Side-chain substitutions in a minibinder against a HerA domain protein

The target was a helicase HerA central domain-containing protein from Alphaproteobacteria.

Target sequence: MIKDAELLAIYGRRGSGKSTLTKQLLRGRPKVVVFDPRREYGGSGKMVTCRTPREVYAAALARWRQGFQIAYEPEPGNEARDLHNLVCPDNWHQMPCLWKLQEPYDRGRDTRKLTLVVEEMDLSLPVHALPADMRGMYRVCNQGRHFGIECIGVTQRPNQIAKVYRGNCAVEYIFPLADRTDQVAILQKIGNEHAEALRTLKPHHYLRYENGTVTTAKTVKPTK

Starting minibinder, 64 residues: MLSNKESELIVKAIRKRAAKLPTDEDFLEFVDKSIEVLLESQDTDLTDEEILELLEEVADKINS

This is the structural model for those sequences.
């Protein structure tokens, strides 16, 4: 269950079922932007594809009344800067970005939240500190609720994403993990009593962690 | 809720005008004002054509 304007995380190795849950969580969402470095959400019959914040703005405006789902494809190797510029650059009042796009929400003129999906989050919001001029996503982590910006962070490497994101997550979805250091980091947060459940977790099954409580659930297995 | 044809007309008009705006500031002003028009029009008896006229007026004022 997703709470309003919350940060969520989905962790799991390749082929674990993460994308199935991500699609499930996006159903019925009125405003969706996916930060998509692997370019898996756009294309024919899928989300409209954008490569600049100006294009995101144009696509969002064109679909404003009915709602939108937009795949934003960053420049390979520039993911941290591209995420910063997409969400909240330093002069955001004068830039096409998601923070400015949600000004009607902040002013009480639009009640619809914007859902940002950050795929491969370890690329754009890494565990090491970013330079001061690349920290726009930190503002989303700390203050995004006031602008109705919620986030779903998706990664294979939960130990490799910024602590400000993980520390502010309301819900974490944990699919089978490949790396031992990631497994240890998860157990340190959710409790070592869950080690066997995590170790025996099957593809398309996950642990759900919310407010000190761990539950087990299953996704519907996707067709190819 | 708008029909697919009505949505396409509004989308087309917005794209056409947005493409002609030379600076990010002009583009952002057009987007901000267009969103206000679209939000306010939900409570009115305005037709799709009347809404499109308002959006064209927004673009014209910005380009003047």
């Amino acid at each position: 269950m997703i709470k309003d304007a919350e940060l969520l995380a989905i962790y799991g190795r390749r082929g674990s079922g993460k994308s199935t849950l991500t699609k499930q969580l996006l159903r019925g969402r009125p405003k969706v932007v996916v930060f998509d470095p692997r370019r898996e959400y756009g294309g024919s019959g899928k989300m409209v594809t954008c490569r600049t914040p100006r294009e995101v703005y144009a696509a969002a405006l064109a679909r404003w009344r009915q709602g939108f789902q937009i795949a934003y494809e960053p420049e390979p190797g520039n993911e941290a800067r591209d995420l910063h510029n997409l969400v909240c650059p330093d002069n955001w009042h004068q830039m096409p970005c998601l923070w400015k796009l949600q000004e009607p929400y902040d002013r009480g003129r639009d009640t619809r939240k914007l859902t940002l999906v950050v795929e491969e989050m370890d690329l754009s919001l890494p565990v090491h500190a970013l330079p001061a001029d690349m920290r726009g996503m930190y503002r989303v982590c700390n203050q995004g609720r006031h602008f109705g910006i919620e986030c779903i962070g998706v990664t294979q490497r939960p130990n490799q994403i910024a602590k400000v994101y993980r520390g502010n997550c309301a819900v974490e979805y944990i699919f089978p993990l490949a790396d031992r250091t990631d497994q240890v980091a998860i157990l340190q947060k959710i409790g070592n009593e869950h080690a066997e459940a995590l170790r025996t977790l099957k593809p398309h099954h996950y642990l759900r962690y919310e407010n000190g409580t761990v539950t087990t659930a299953k996704t519907v297995k996707p067709t190819k | 809720m708008l029909s697919n044809k009505e949505s396409e007309l509004i989308v087309k008009a917005i794209r056409k005008r947005a493409a002609k705006l030379p600076t990010d500031e002009d583009f952002l002003e057009f987007v901000d004002k267009s969103i206000e028009v679209l939000l306010e029009s939900q409570d009115t008896d305005l037709t799709d054509e009347e809404i499109l006229e308002l959006l064209e007026e927004v673009a014209d004022k910005i380009n003047s």

All structures here were computer models, and the effects on binding were predicted from them rather than measured.

The first design combined S7V, L9I, L21I and L28D. In the binder, S7 and L21 only grazed the target and L9 had no lasting contact, while L28, on helix 2, lay against target Y57, Q94, M95, P96 and K100. The design scored below the starting sequence and had no reliable binding pose. Putting a charge into a packed site may have been costly, though the four effects could not be separated.

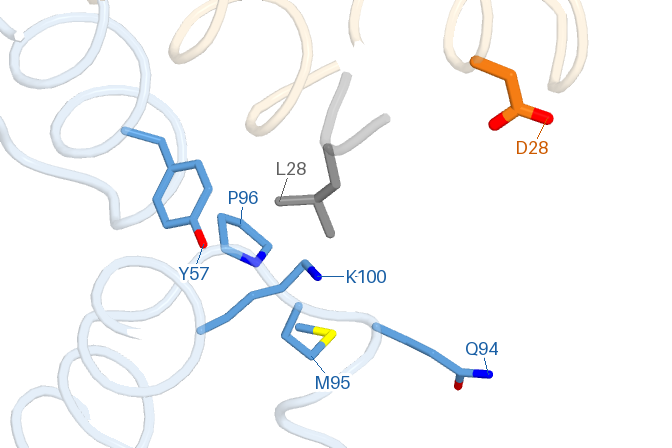
L28D overlaid on the earlier pose near target Y57, P96 and K100, with the old side chain gray, the new one orange and target residues blue. Here and below, any dashes link polar atoms that lie close in one sampled model; some don't hold up in repeat predictions, and the text doesn't count them.

D32Q changed a helix 2 aspartate that formed a salt bridge with target K100 but also sat near the like-charged target E103. It was predicted to impair binding, and the binder's placement became uncertain. Neutral glutamine removes both attraction and repulsion, so the salt bridge was probably worth more than the repulsion cost.

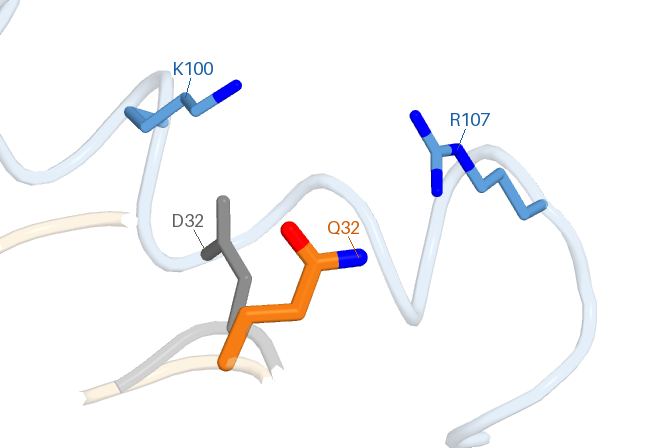
D32Q beside target K100 and R107.

V11A and R15F came together on helix 1, where V11 touched target A62 and R15 had no steady partner. This design scored above the starting sequence. A11 kept the contact with A62, and F15 settled against target A58, L61 and A62. Binder E8 gained a salt bridge with target R63, while binder I14 and F30 lost touch with target L61. The small alanines likely left room for an aromatic ring to cover a nonpolar patch, although neither substitution was tested alone. Both entered the parent sequence, the running best from which later designs were made.

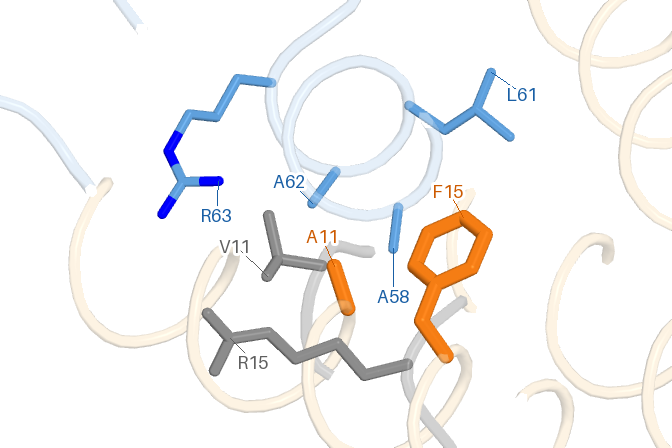
R15F and V11A with target A58, L61, A62 and R63.

On helix 3, D48Y replaced an aspartate that was salt-bridged to target R65. The result scored below the parent sequence, with no dependable pose. Tyrosine is bulky and uncharged, and the loss of the ion pair was the likeliest cause.

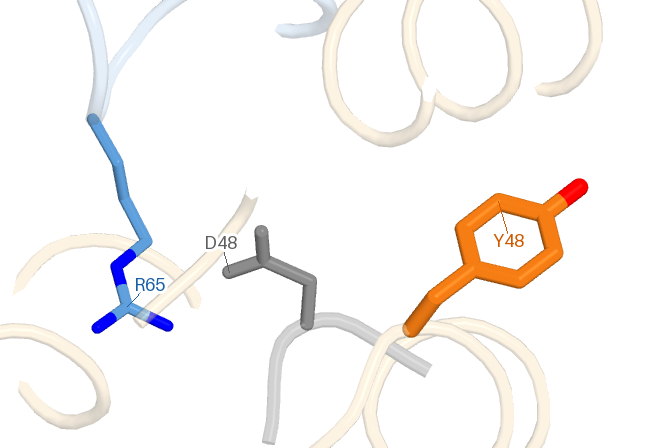
D48Y overlaid on the earlier pose beside target R65.

The next design paired T23I with I35V. Binder T23, in a loop, had a backbone hydrogen bond with target R54, and I35, on helix 2, rested on target L61. Together they were predicted to impair binding, and no clear arrangement emerged. The shorter valine may have reached L61 less well, or isoleucine may have disturbed the loop.

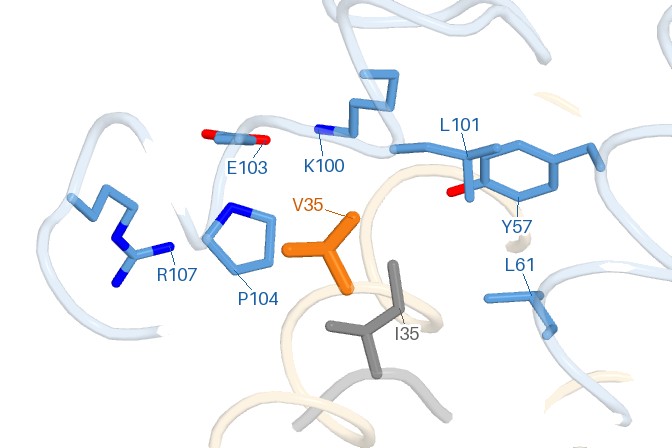
I35V among target residues including Y57, L61, L101 and P104.

F27D, L28V, D32M and T47Y followed. Binder F27 lay against target R54, Y57 and P96, and L28 against target Q94 to P96 and K100. Binder D32 paired with that same lysine, while T47 had no regular contact. The design scored far below the parent sequence and could not be placed with confidence. Trading an aromatic ring for a charge while removing a salt bridge plausibly undermined this end of helix 2.

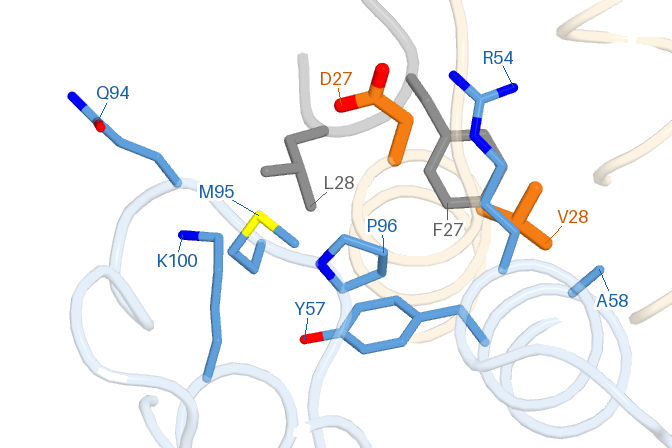
L28V and F27D overlaid on the earlier pose near target R54, Y57, P96 and K100.

E8S shortened the helix 1 glutamate that leaned on target R63 and formed a salt bridge with it. Predicted binding was essentially unchanged, and the substitution was not kept. S8 made no consistent contact, and a few contacts shifted elsewhere, with binder I35 moving from target L61 to W64. This particular salt bridge appeared dispensable.

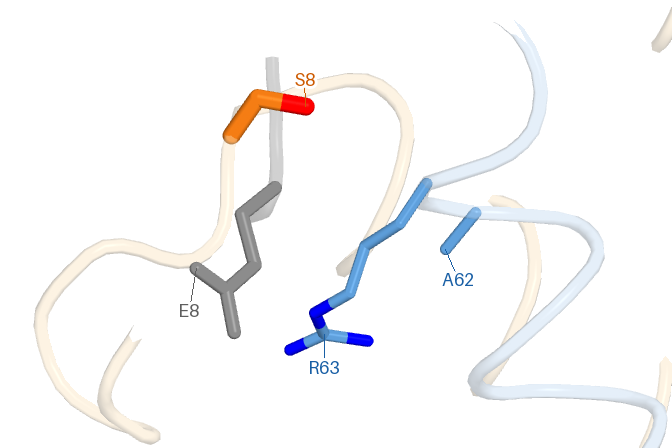
E8S next to target A62 and R63.

V31E altered a helix 2 valine nestled against target Y57 and L61. The design scored below the parent sequence, leaving the pose unresolved. A glutamate between these largely nonpolar side chains would probably have had to shed water with little in return.

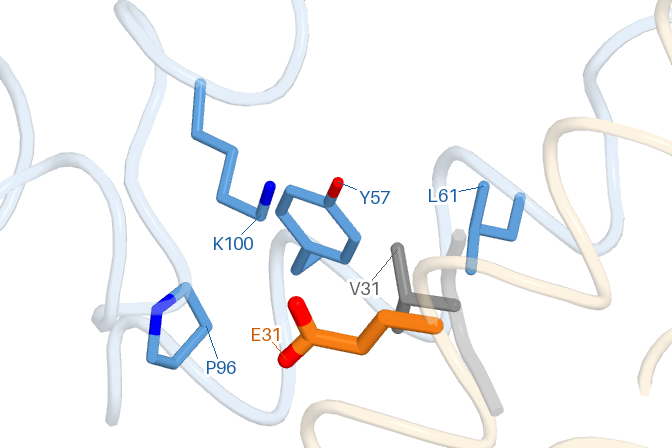
V31E with target Y57, L61, P96 and K100.

Another design brought together E8K, F15Y, A18S and L39P. On helix 1, E8 paired with target R63, F15 covered target A58, L61 and A62, and A18 brushed target R54. On helix 2, L39 met target P104 and R109. The combination was predicted to impair binding and gave no trustworthy pose. Proline tends to break helices, lysine would have faced a positive arginine, and tyrosine added a hydroxyl at a nonpolar patch, so several causes were possible.

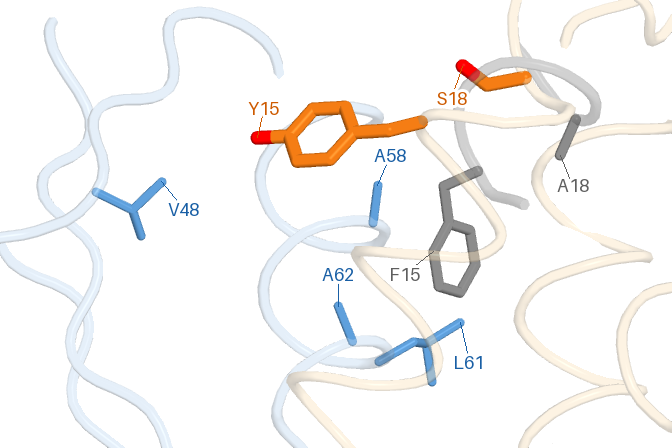
F15Y and A18S overlaid on the earlier pose near target V48, A58, L61 and A62.

F27Q changed only the helix 2 phenylalanine that contacted target R54, Y57 and P96. It scored far below the parent sequence, and its position on the target was uncertain. A flat ring suits tyrosine, proline and the hydrocarbon stem of arginine, and polar glutamine apparently could not stand in for it. This also suggested that losing F27 had contributed to the earlier result with F27D.

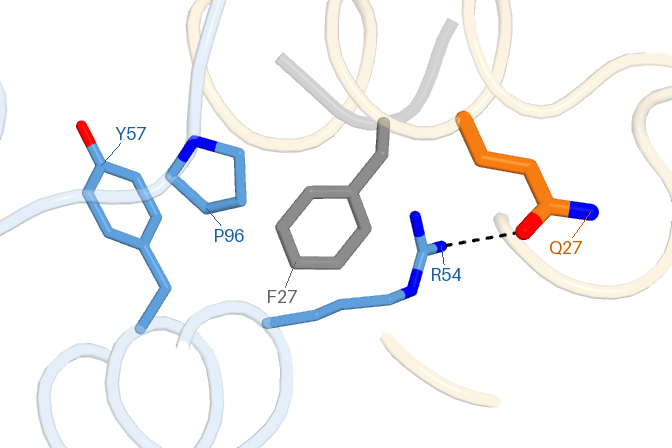
F27Q beside target R54, Y57 and P96.

One residue along, L28S replaced the leucine touching target Q94, M95, P96 and K100. The design scored about level with the parent sequence, which kept its leucine. S28 touched only Q94 but made a hydrogen bond to its backbone, perhaps offsetting the lost packing. Despite its many neighbors, L28 seemed much less important than F27.

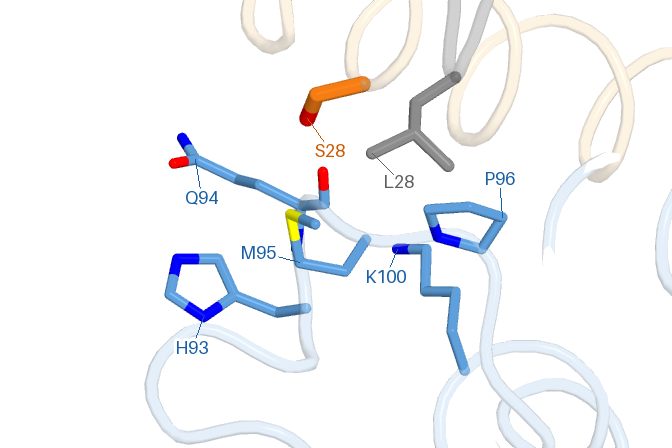
L28S with target H93, Q94, M95, P96 and K100.

I35M exchanged the helix 2 isoleucine that rested on target L61. It was predicted to improve binding greatly. M35 retained L61 and also reached target W64 and P104, while binder L38 gained a contact with L61 and binder E8 moved from target R63 to Q66. Long, unbranched and flexible, methionine probably filled a hydrophobic space that isoleucine and valine were less able to span. M35 joined the parent sequence.

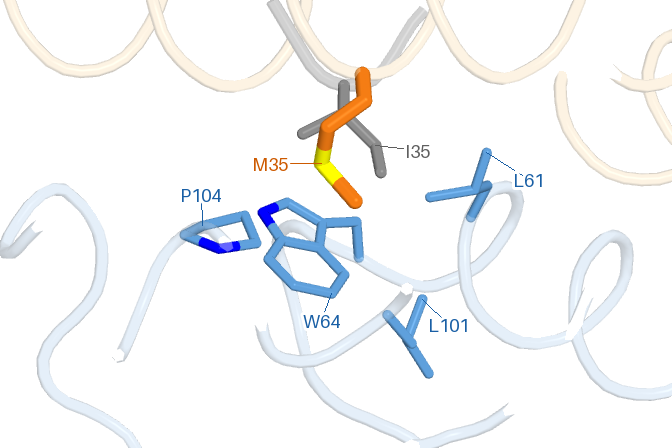
I35M among target L61, W64, L101 and P104.

A11V, F15R, L21I and L28D were then applied together. Binder A11 touched target A62, F15 covered target A58, L61 and A62, L21 had a backbone hydrogen bond with target R54, and L28 met target Q94 and M95. This design scored far below the parent sequence. The binder shifted, with R15 forming a salt bridge to target E55 and a hydrogen bond to the backbone of target T49. V11 moved onto target V48 and A59, I21 only skimmed R54, and D28 retained just Q94. The new polar contacts apparently did not make up for the lost packing, though no single substitution could be blamed.

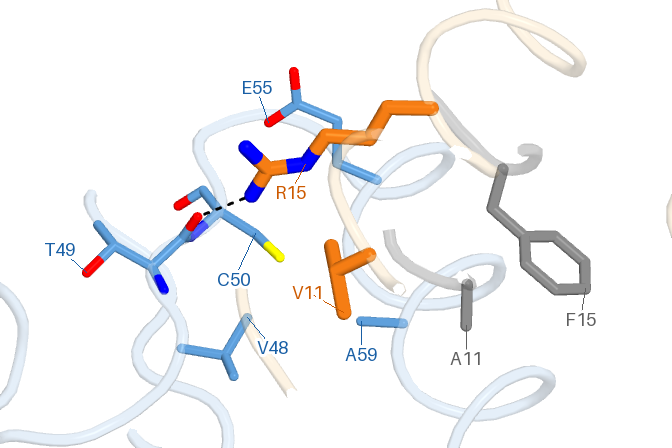
F15R and A11V near target V48, T49, E55 and A59, with the old binder overlaid on the new pose.

The next design carried E8N, A11V, K12W and E36D. On helix 1, E8 hydrogen-bonded to target Q66, A11 touched target A62, and K12 lay against the like-charged target R63. On helix 2, E36 formed a salt bridge with target R109. The design scored far above the parent sequence, and all four substitutions were kept. W12 spread across target A58, A59, A62 and R63, whereas N8 scarcely reached Q66, and V11 and D36 preserved the existing contacts. Binder L39 also picked up target W64. Tryptophan was a plausible contributor, removing a repulsion and extending the nonpolar surface beside F15, but its effect was not isolated.

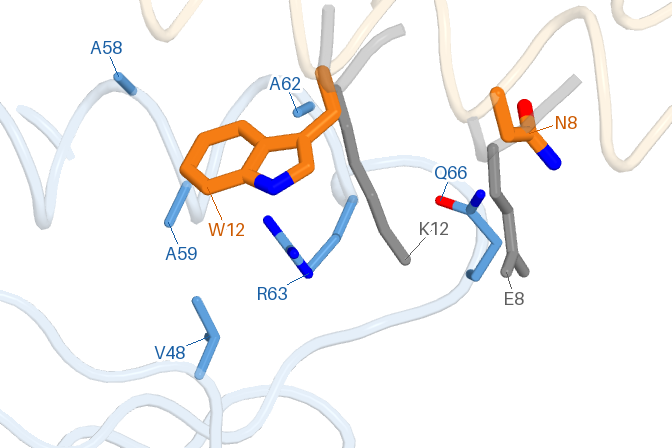
K12W and E8N with target A58, A59, A62, R63 and Q66.

F15S, T23Y, V31I and M35I made up another design. Binder F15 sat on target A58, L61 and A62, and T23 had its backbone hydrogen bond with target R54. Binder V31 contacted target Y57 and L61, and M35 target L61, W64 and P104. The set was predicted to impair binding severely, and no convincing pose was found. Undoing the methionine substitution and removing the ring at position 15 likely weakened the packing of both helices, while the roles of the other two changes remained unclear.

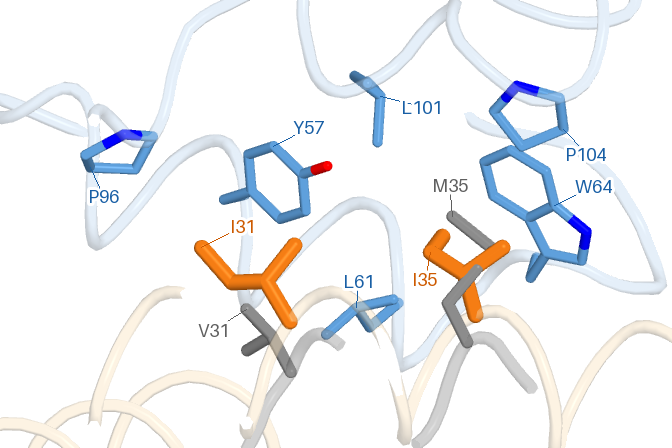
M35I and V31I near target Y57, L61, W64 and P104.

The best design overall differed from the start by E8N, K12W, R15F, I35M and E36D, with position 11 back at valine. It scored far above the starting sequence, and its interface was modelled with confidence.

Final sequence: MLSNKESNLIVWAIFKRAAKLPTDEDFLEFVDKSMDVLLESQDTDLTDEEILELLEEVADKINS

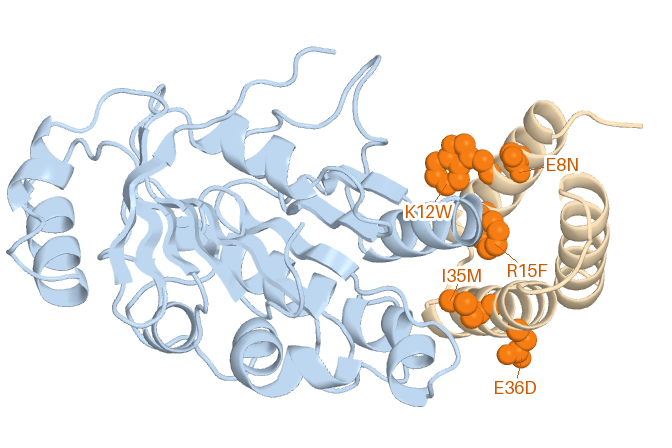
The final complex, with the target pale blue, the binder pale orange and side chains that differ from the start as orange spheres.

For this target, the predictions favored broad hydrophobic coverage of the helix running through R54 to R65. The clearest evidence was on binder helix 2, for phenylalanine at 27 against target R54, Y57 and P96, a nonpolar valine at 31 against target Y57 and L61, and a long, flexible methionine at 35 reaching target W64 and P104. On helix 1, aromatic residues at 12 and 15 over the target's alanines were favored too, although they were only tested alongside other substitutions.

Around this core, the predictions favored acidic binder residues at 32 and 48, facing target K100 and R65, and either acid at 36 paired with target R109. Binder positions 8 and 28 tolerated serine, and both alanine and valine fitted at 11. The changes to avoid were polar or charged side chains at 27 and 31, loss of the charge at 32 or 48, and shorter branched residues at 35. Less certainly, the predictions also argued against polar residues at 15, aspartate at 28 and proline within helix 2.